User: How can a binder match a mostly helical surface where greasy side chains lie among both positive and negative charges? The target is a DUF2508 family protein, and the binder is an 81-residue minibinder.

Target: MTAEELESFEERFKEIKMSPVRNTRLTALKKDLEDAYNIPEHYSVAFINNNLEVMRLYRDVCYAVDLERVR

Starting binder: SAEEKRRIALEILERGLRFVEEALERVERSGGSPEAREALRAKASYLEEDLDAAAEIIRSLGGPEEAERIERRIRELLASV

Computed backbone of the complex, before any changes:
Amino acid sequence: MTAEELESFEERFKEIKMSPVRNTRLTALKKDLEDAYNIPEHYSVAFINNNLEVMRLYRDVCYAVDLERVR
Amino acid sequence: SAEEKRRIALEILERGLRFVEEALERVERSGGSPEAREALRAKASYLEEDLDAAAEIIRSLGGPEEAERIERRIRELLASV
């Protein structure tokens, strides 16, 4: 993992938040983060502790996905 | 650093609390169908497991009071669903 790669994902999230078409793009961003950082479906305390900055972004993206699905 | 890790873990917990608050408000504004409440409850259970991991990190790094307060508030909100 590099700081430049994570920063690129953060910029993409910022762009999506300013866009009128969010759900599909948010879901794609979530999947891309999971693939890029090998985020497991049920991550452990150890995984979070070792990947805190990644998990901060990933959880924000997950929350945004879930909120878009709540009417 | 341990202080930075505590701060980030606390941010994860705080953002989870904000999510639960906003999700509950949206369910209530939409009329609160049984299907919408069940979907929120299912996601909340999964979310609670994830937030427990962040809280455990904070407790292991020496900041338990703030984590306990946030966890208690999240559990109170989820119990109202």

Advisor: It has to cover nonpolar atoms while leaving charges either paired or in water. Every structure and binding outcome here is computed rather than measured. Each variant edits the parent sequence, the best binder so far, and is compared with it.

User: Does K5S with R26N improve or worsen binding?

Advisor: It worsens predicted binding. K5 lies against target L52, and R26 hydrogen-bonds to the backbone of target L67. The shorter replacements may not reach, though the variant has no reliable pose to show this.

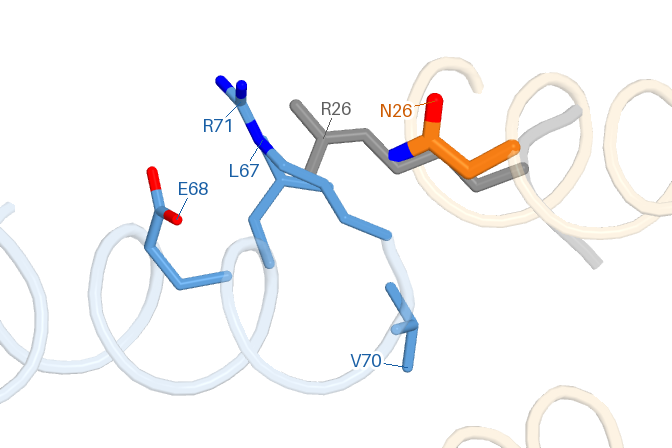
R26N near target L67, E68, V70 and R71, with the old side chain gray, the new one orange and target residues blue. These views use one predicted model apiece and draw its polar contacts as dashes; only those that persist from model to model count as bonds in the text.

User: Would E4K, K43D and I57F make a stronger or weaker binder?

Advisor: Neither; predicted binding is comparable, so the parent sequence stays. K4 turns repulsion from target E53 into a salt bridge, while D43 does the reverse at target D66, so they may cancel. F57 trades target V45 and I48 for L52.

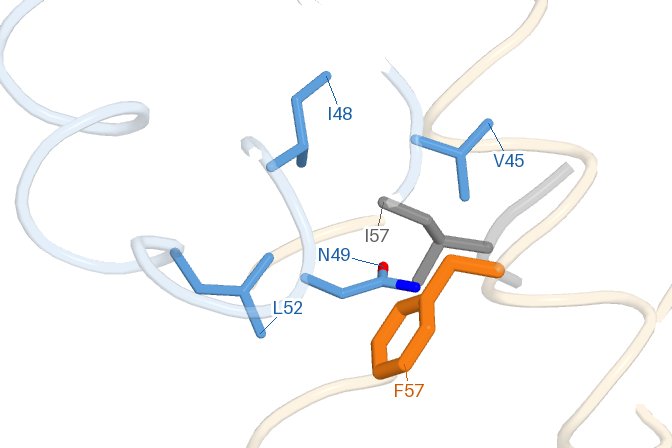
I57F with target V45, I48, N49 and L52.

User: I12W with E56M: keep or toss?

Advisor: Toss; modelled binding worsens. Binder I12 rests against target R56, and binder E56 against target V45. Tryptophan may be too bulky, but the new contacts are uncertain.

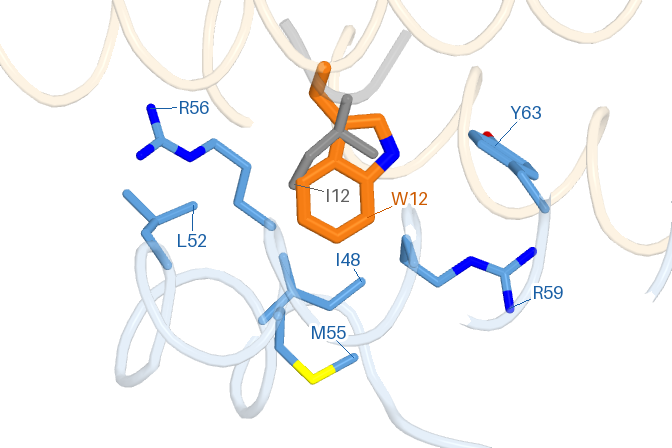
I12W among target I48, L52, M55, R56, R59 and Y63.

User: Should I prioritize F19H with L47D?

Advisor: No; expected binding falls. F19 and L47 both touch target Y63, and F19 also meets target D66 and L67. No dependable pose emerges, but polar replacements plausibly suit this largely nonpolar patch poorly.

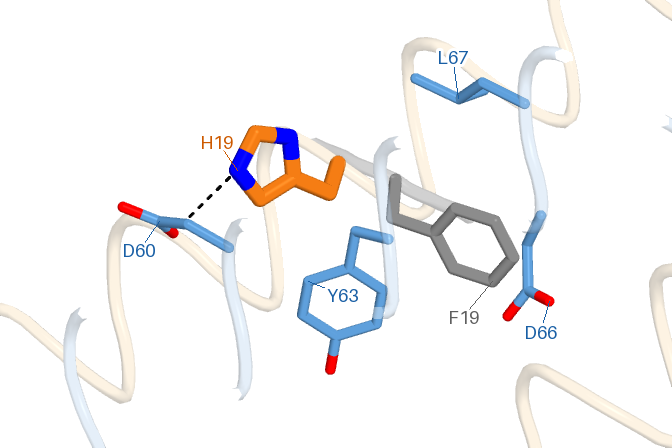
F19H with target D60, Y63, D66 and L67.

User: Does I12Y with Y46I help or hurt?

Advisor: It hurts predicted binding greatly, leaving the pose unresolved. Another large ring replaces I12 beside target R56, suggesting crowding. Binder Y46 has no steady target contact, yet its replacement may matter too.

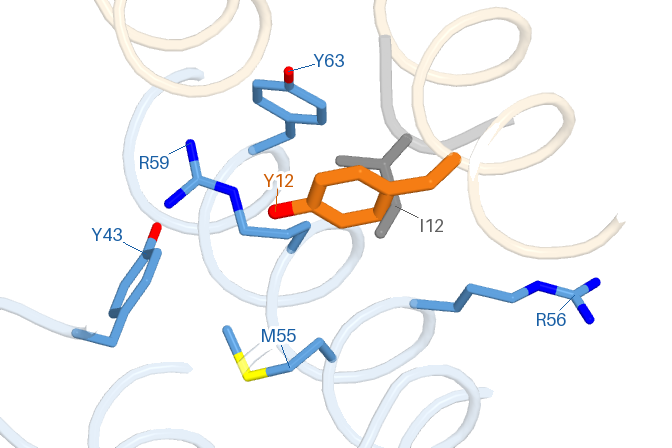
I12Y among target Y43, M55, R56, R59 and Y63.

User: With F19D and K43H, is the binder stronger or weaker?

Advisor: Weaker, by prediction. The edits remove the ring lying on target Y63 and L67 and the lysine paired with target D66. That aspartate might also repel binder D19, though the variant's placement is uncertain.

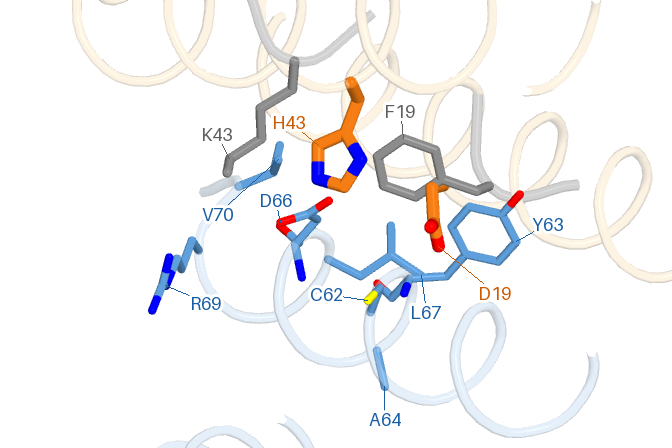
F19D and K43H laid onto the earlier design's pose, near target Y63, D66, L67 and R69.

User: Keep or toss I8L, E22Y and L51I?

Advisor: Toss; computed binding worsens. In the parent sequence, I8 meets target L52 and R56, E22 meets target L67, and L51 grazes target Y63. Without a trustworthy new pose, contacts don't explain the loss.

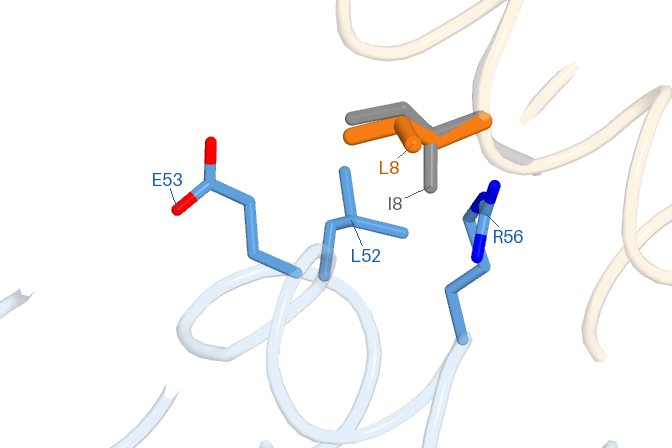
I8L with target L52, E53 and R56.

User: Does A42Y with Y46W deserve priority?

Advisor: Yes; predicted binding rises sharply, and this becomes the parent sequence. Neither old residue, both in the binder's second helix, holds a steady contact. Now Y42 leans on target L67, and W46 spreads over target R59, C62 and Y63. The larger rings probably bury more surface, though neither can be credited alone.

The pose also shifts. Binder K5 gains a hydrogen bond to the backbone of target N49, and binder R26 a salt bridge with target E68, while binder F19 and E22 leave target L67.

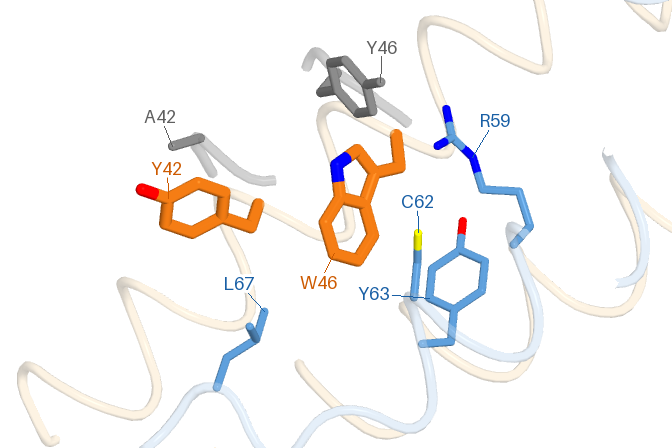
Y46W and A42Y with target R59, C62, Y63 and L67, the old binder laid onto the new pose.

User: Does E11L with R15D improve or worsen binding?

Advisor: It worsens modelled binding severely. E11 forms a salt bridge with target R56, and R15 with target D60. The new pose is unclear, but leucine cannot pair with a charge, and D15 probably repels target D60.

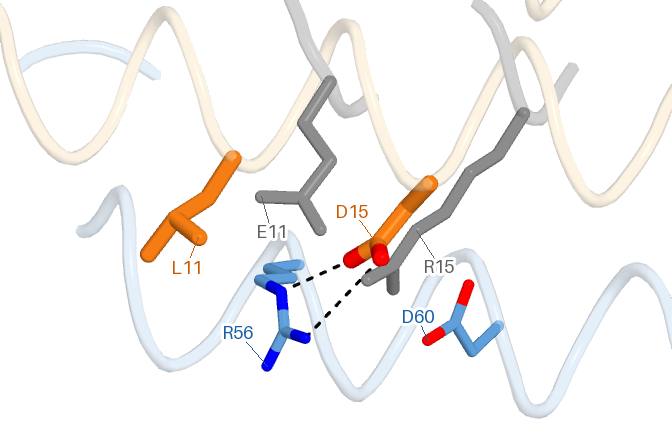
R15D and E11L with target R56 and D60.

User: Would you call E4R, R15K and A55V stronger or weaker?

Advisor: Much weaker, as predicted. R4 pairs with target E53 but approaches the like charge of target R56. K15 keeps the bridge to target D60, and binder position 55 still has no steady contact. The pose shifts, costing binder K5 its hydrogen bond and binder R26 its salt bridge, which may contribute.

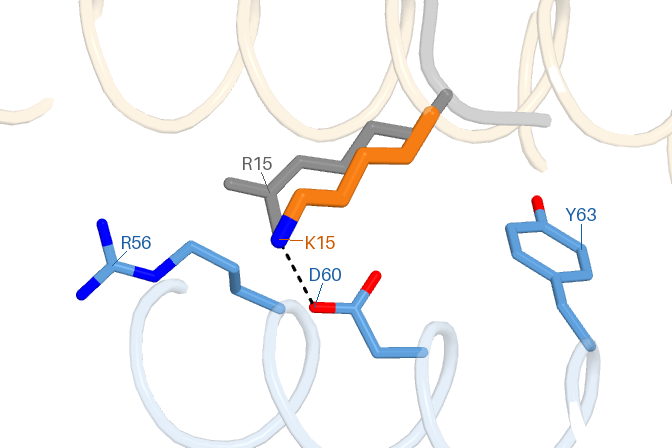
R15K with target R56, D60 and Y63.

User: E4R with K43L: keep or toss?

Advisor: Keep; predicted binding improves, making this the parent sequence. R4 replaces repulsion from target E53 with a salt bridge. L43 retains lysine's contacts with target Y63 and L67, where a nonpolar side chain plausibly fits better, and adds target D66. As the pose shifts, binder F19 gains target D60, A64 and L67, while the bridge to target E68 goes. Neither edit's share is isolated.

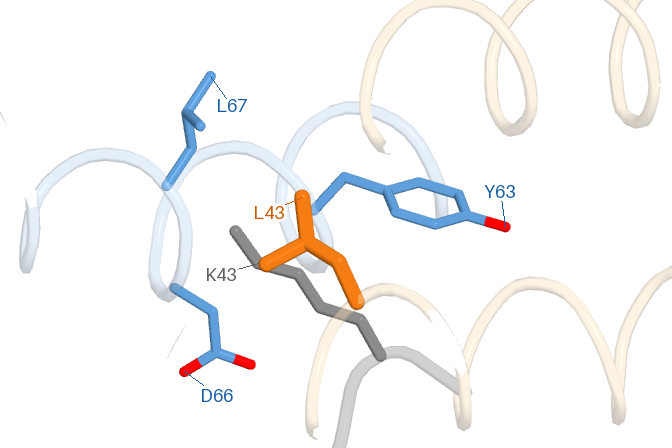
K43L with target Y63, D66 and L67.

User: Should I prioritize E11G with L61I?

Advisor: No; expected binding falls steeply. G11 loses the salt bridge and contact with target R56, and glycine may also loosen the helix. I61 gives up a faint contact with target N49, and binder K5 loses its hydrogen bond there.

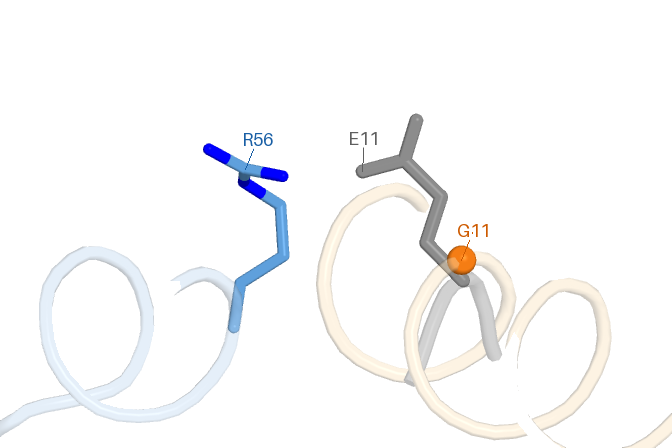
E11G beside target R56.

User: Is binding better or worse with E11W and R26F?

Advisor: Far worse in the prediction, with no settled pose. Tryptophan cannot replace the E11 salt bridge to target R56, nor phenylalanine the R26 hydrogen bonds to the backbone of target L67 and V70. Either loss could be responsible.

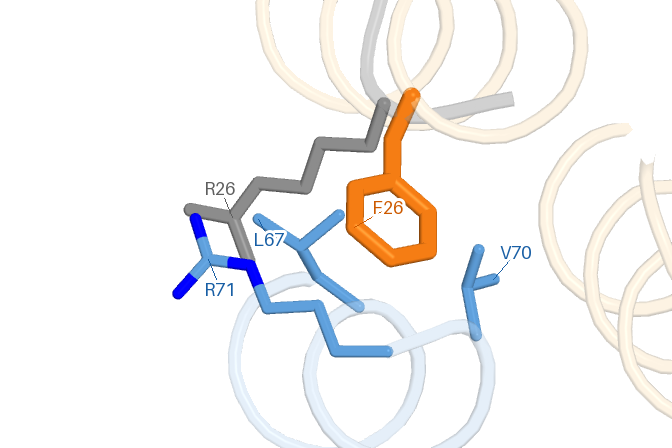
R26F with target L67, V70 and R71.

User: Would A39R with L47K bind more strongly or more weakly?

Advisor: Much more weakly, as modelled. R39, like the alanine, only brushes the target. K47 still touches target Y63 and gains a salt bridge with target D66, but sits near positive target R59. That repulsion, or partly burying a charge, may outweigh the bridge.

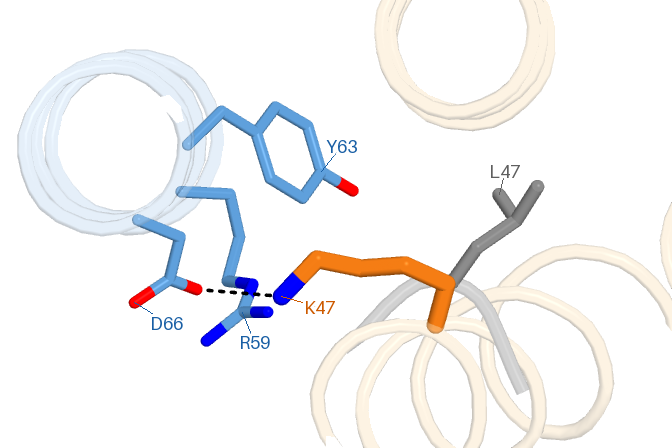
L47K with target R59, Y63 and D66.

User: A9M with A23V: keep or toss?

Advisor: Toss; computed binding worsens greatly. Both alanines only skim the target, whereas M9 presses on target L52 and V23 on target V70. However, binder L43 loses target Y63 and L67, and binder K5 its hydrogen bond. The added bulk may prop the helices apart.

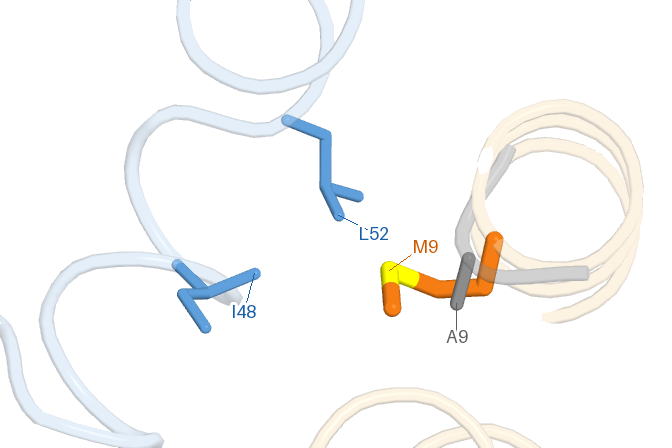
A9M with target I48 and L52.

User: Should I prioritize A36T, D52E and L61Q?

Advisor: No particular reason; predicted binding is about unchanged, so the parent sequence stays. T36 firms up a marginal contact with target V70. Binder position 52 still has no steady contact, and Q61, like the leucine, only grazes target N49.

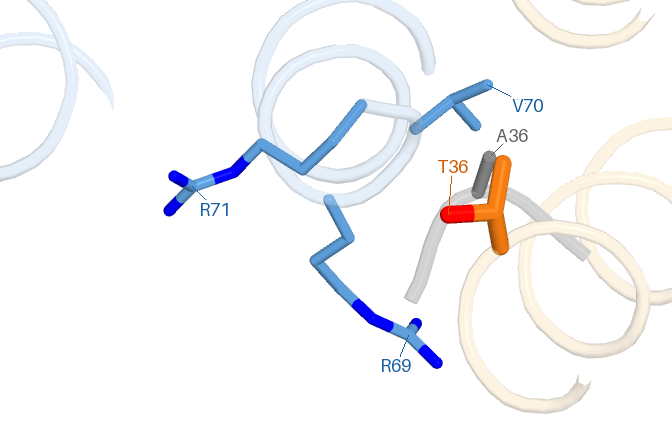
A36T with target R69, V70 and R71.

User: Do A2R, A36T and L61Q improve or worsen binding?

Advisor: They improve predicted binding and join the parent sequence. T36 again settles against target V70, Q61 grazes target N49, and binder W46 loses target C62 and Y63. This variant differs from the previous one only in having A2R instead of D52E. Neither position steadily touches the target, so contacts don't explain the gain.

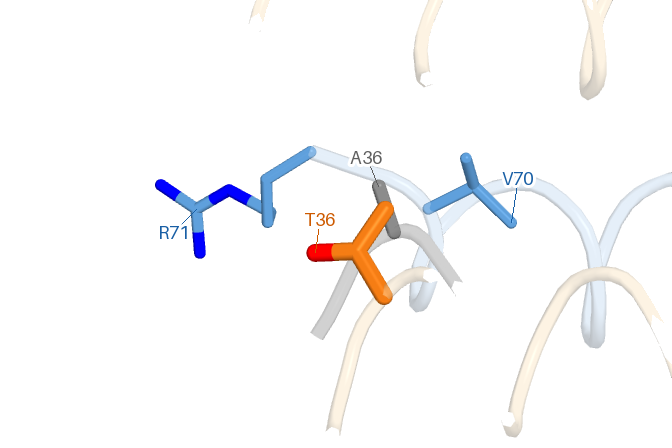
A36T with target V70 and R71.

User: Which design is best overall?

Advisor: That variant, predicted to bind far better than the start. It carries A2R, E4R, A36T, A42Y, K43L, Y46W and L61Q, and its interface is modelled with confidence.

Final binder: SRERKRRIALEILERGLRFVEEALERVERSGGSPETREALRYLASWLEEDLDAAAEIIRSQGGPEEAERIERRIRELLASV

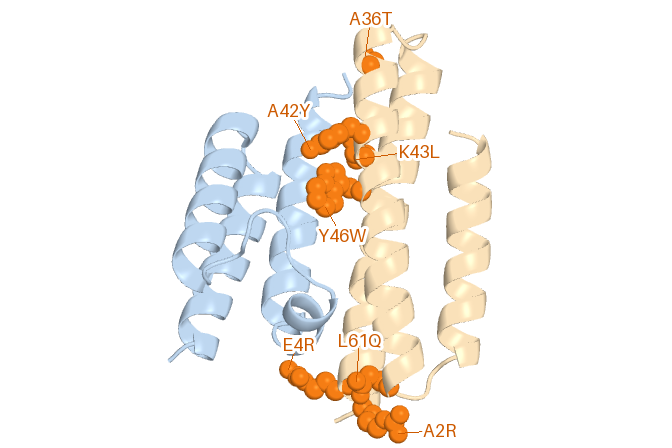
The final complex, target pale blue and binder pale orange, with side chains that differ from the start as orange spheres.

User: What does this target want from a binder?

Advisor: Along the binder's first helix, the predictions favor matched charges: R4 for target E53, E11 for target R56, and R15 for target D60. Long hydrogen-bond donors anchor the ends, K5 at target N49 and R26 at the backbone of target L67 and V70. Between them, aliphatic I8 and I12 cover the patch around target L52 and R56, and aromatic F19 covers target Y63 and L67.

On the second helix, they favor aromatic Y42 and W46 together, which end up against target D66 and R59 respectively, and nonpolar L43 and L47. Binder D50 also pairs with target R59, though no variant tests it.

They disfavor removing the charge pairs at binder positions 11 and 15, large rings at 12, polar or charged residues at 19 and 47, and extra bulk at 9 and 23. These lessons are inferences from combined edits, and a new contact appears most useful when the rest of the interface can accommodate it.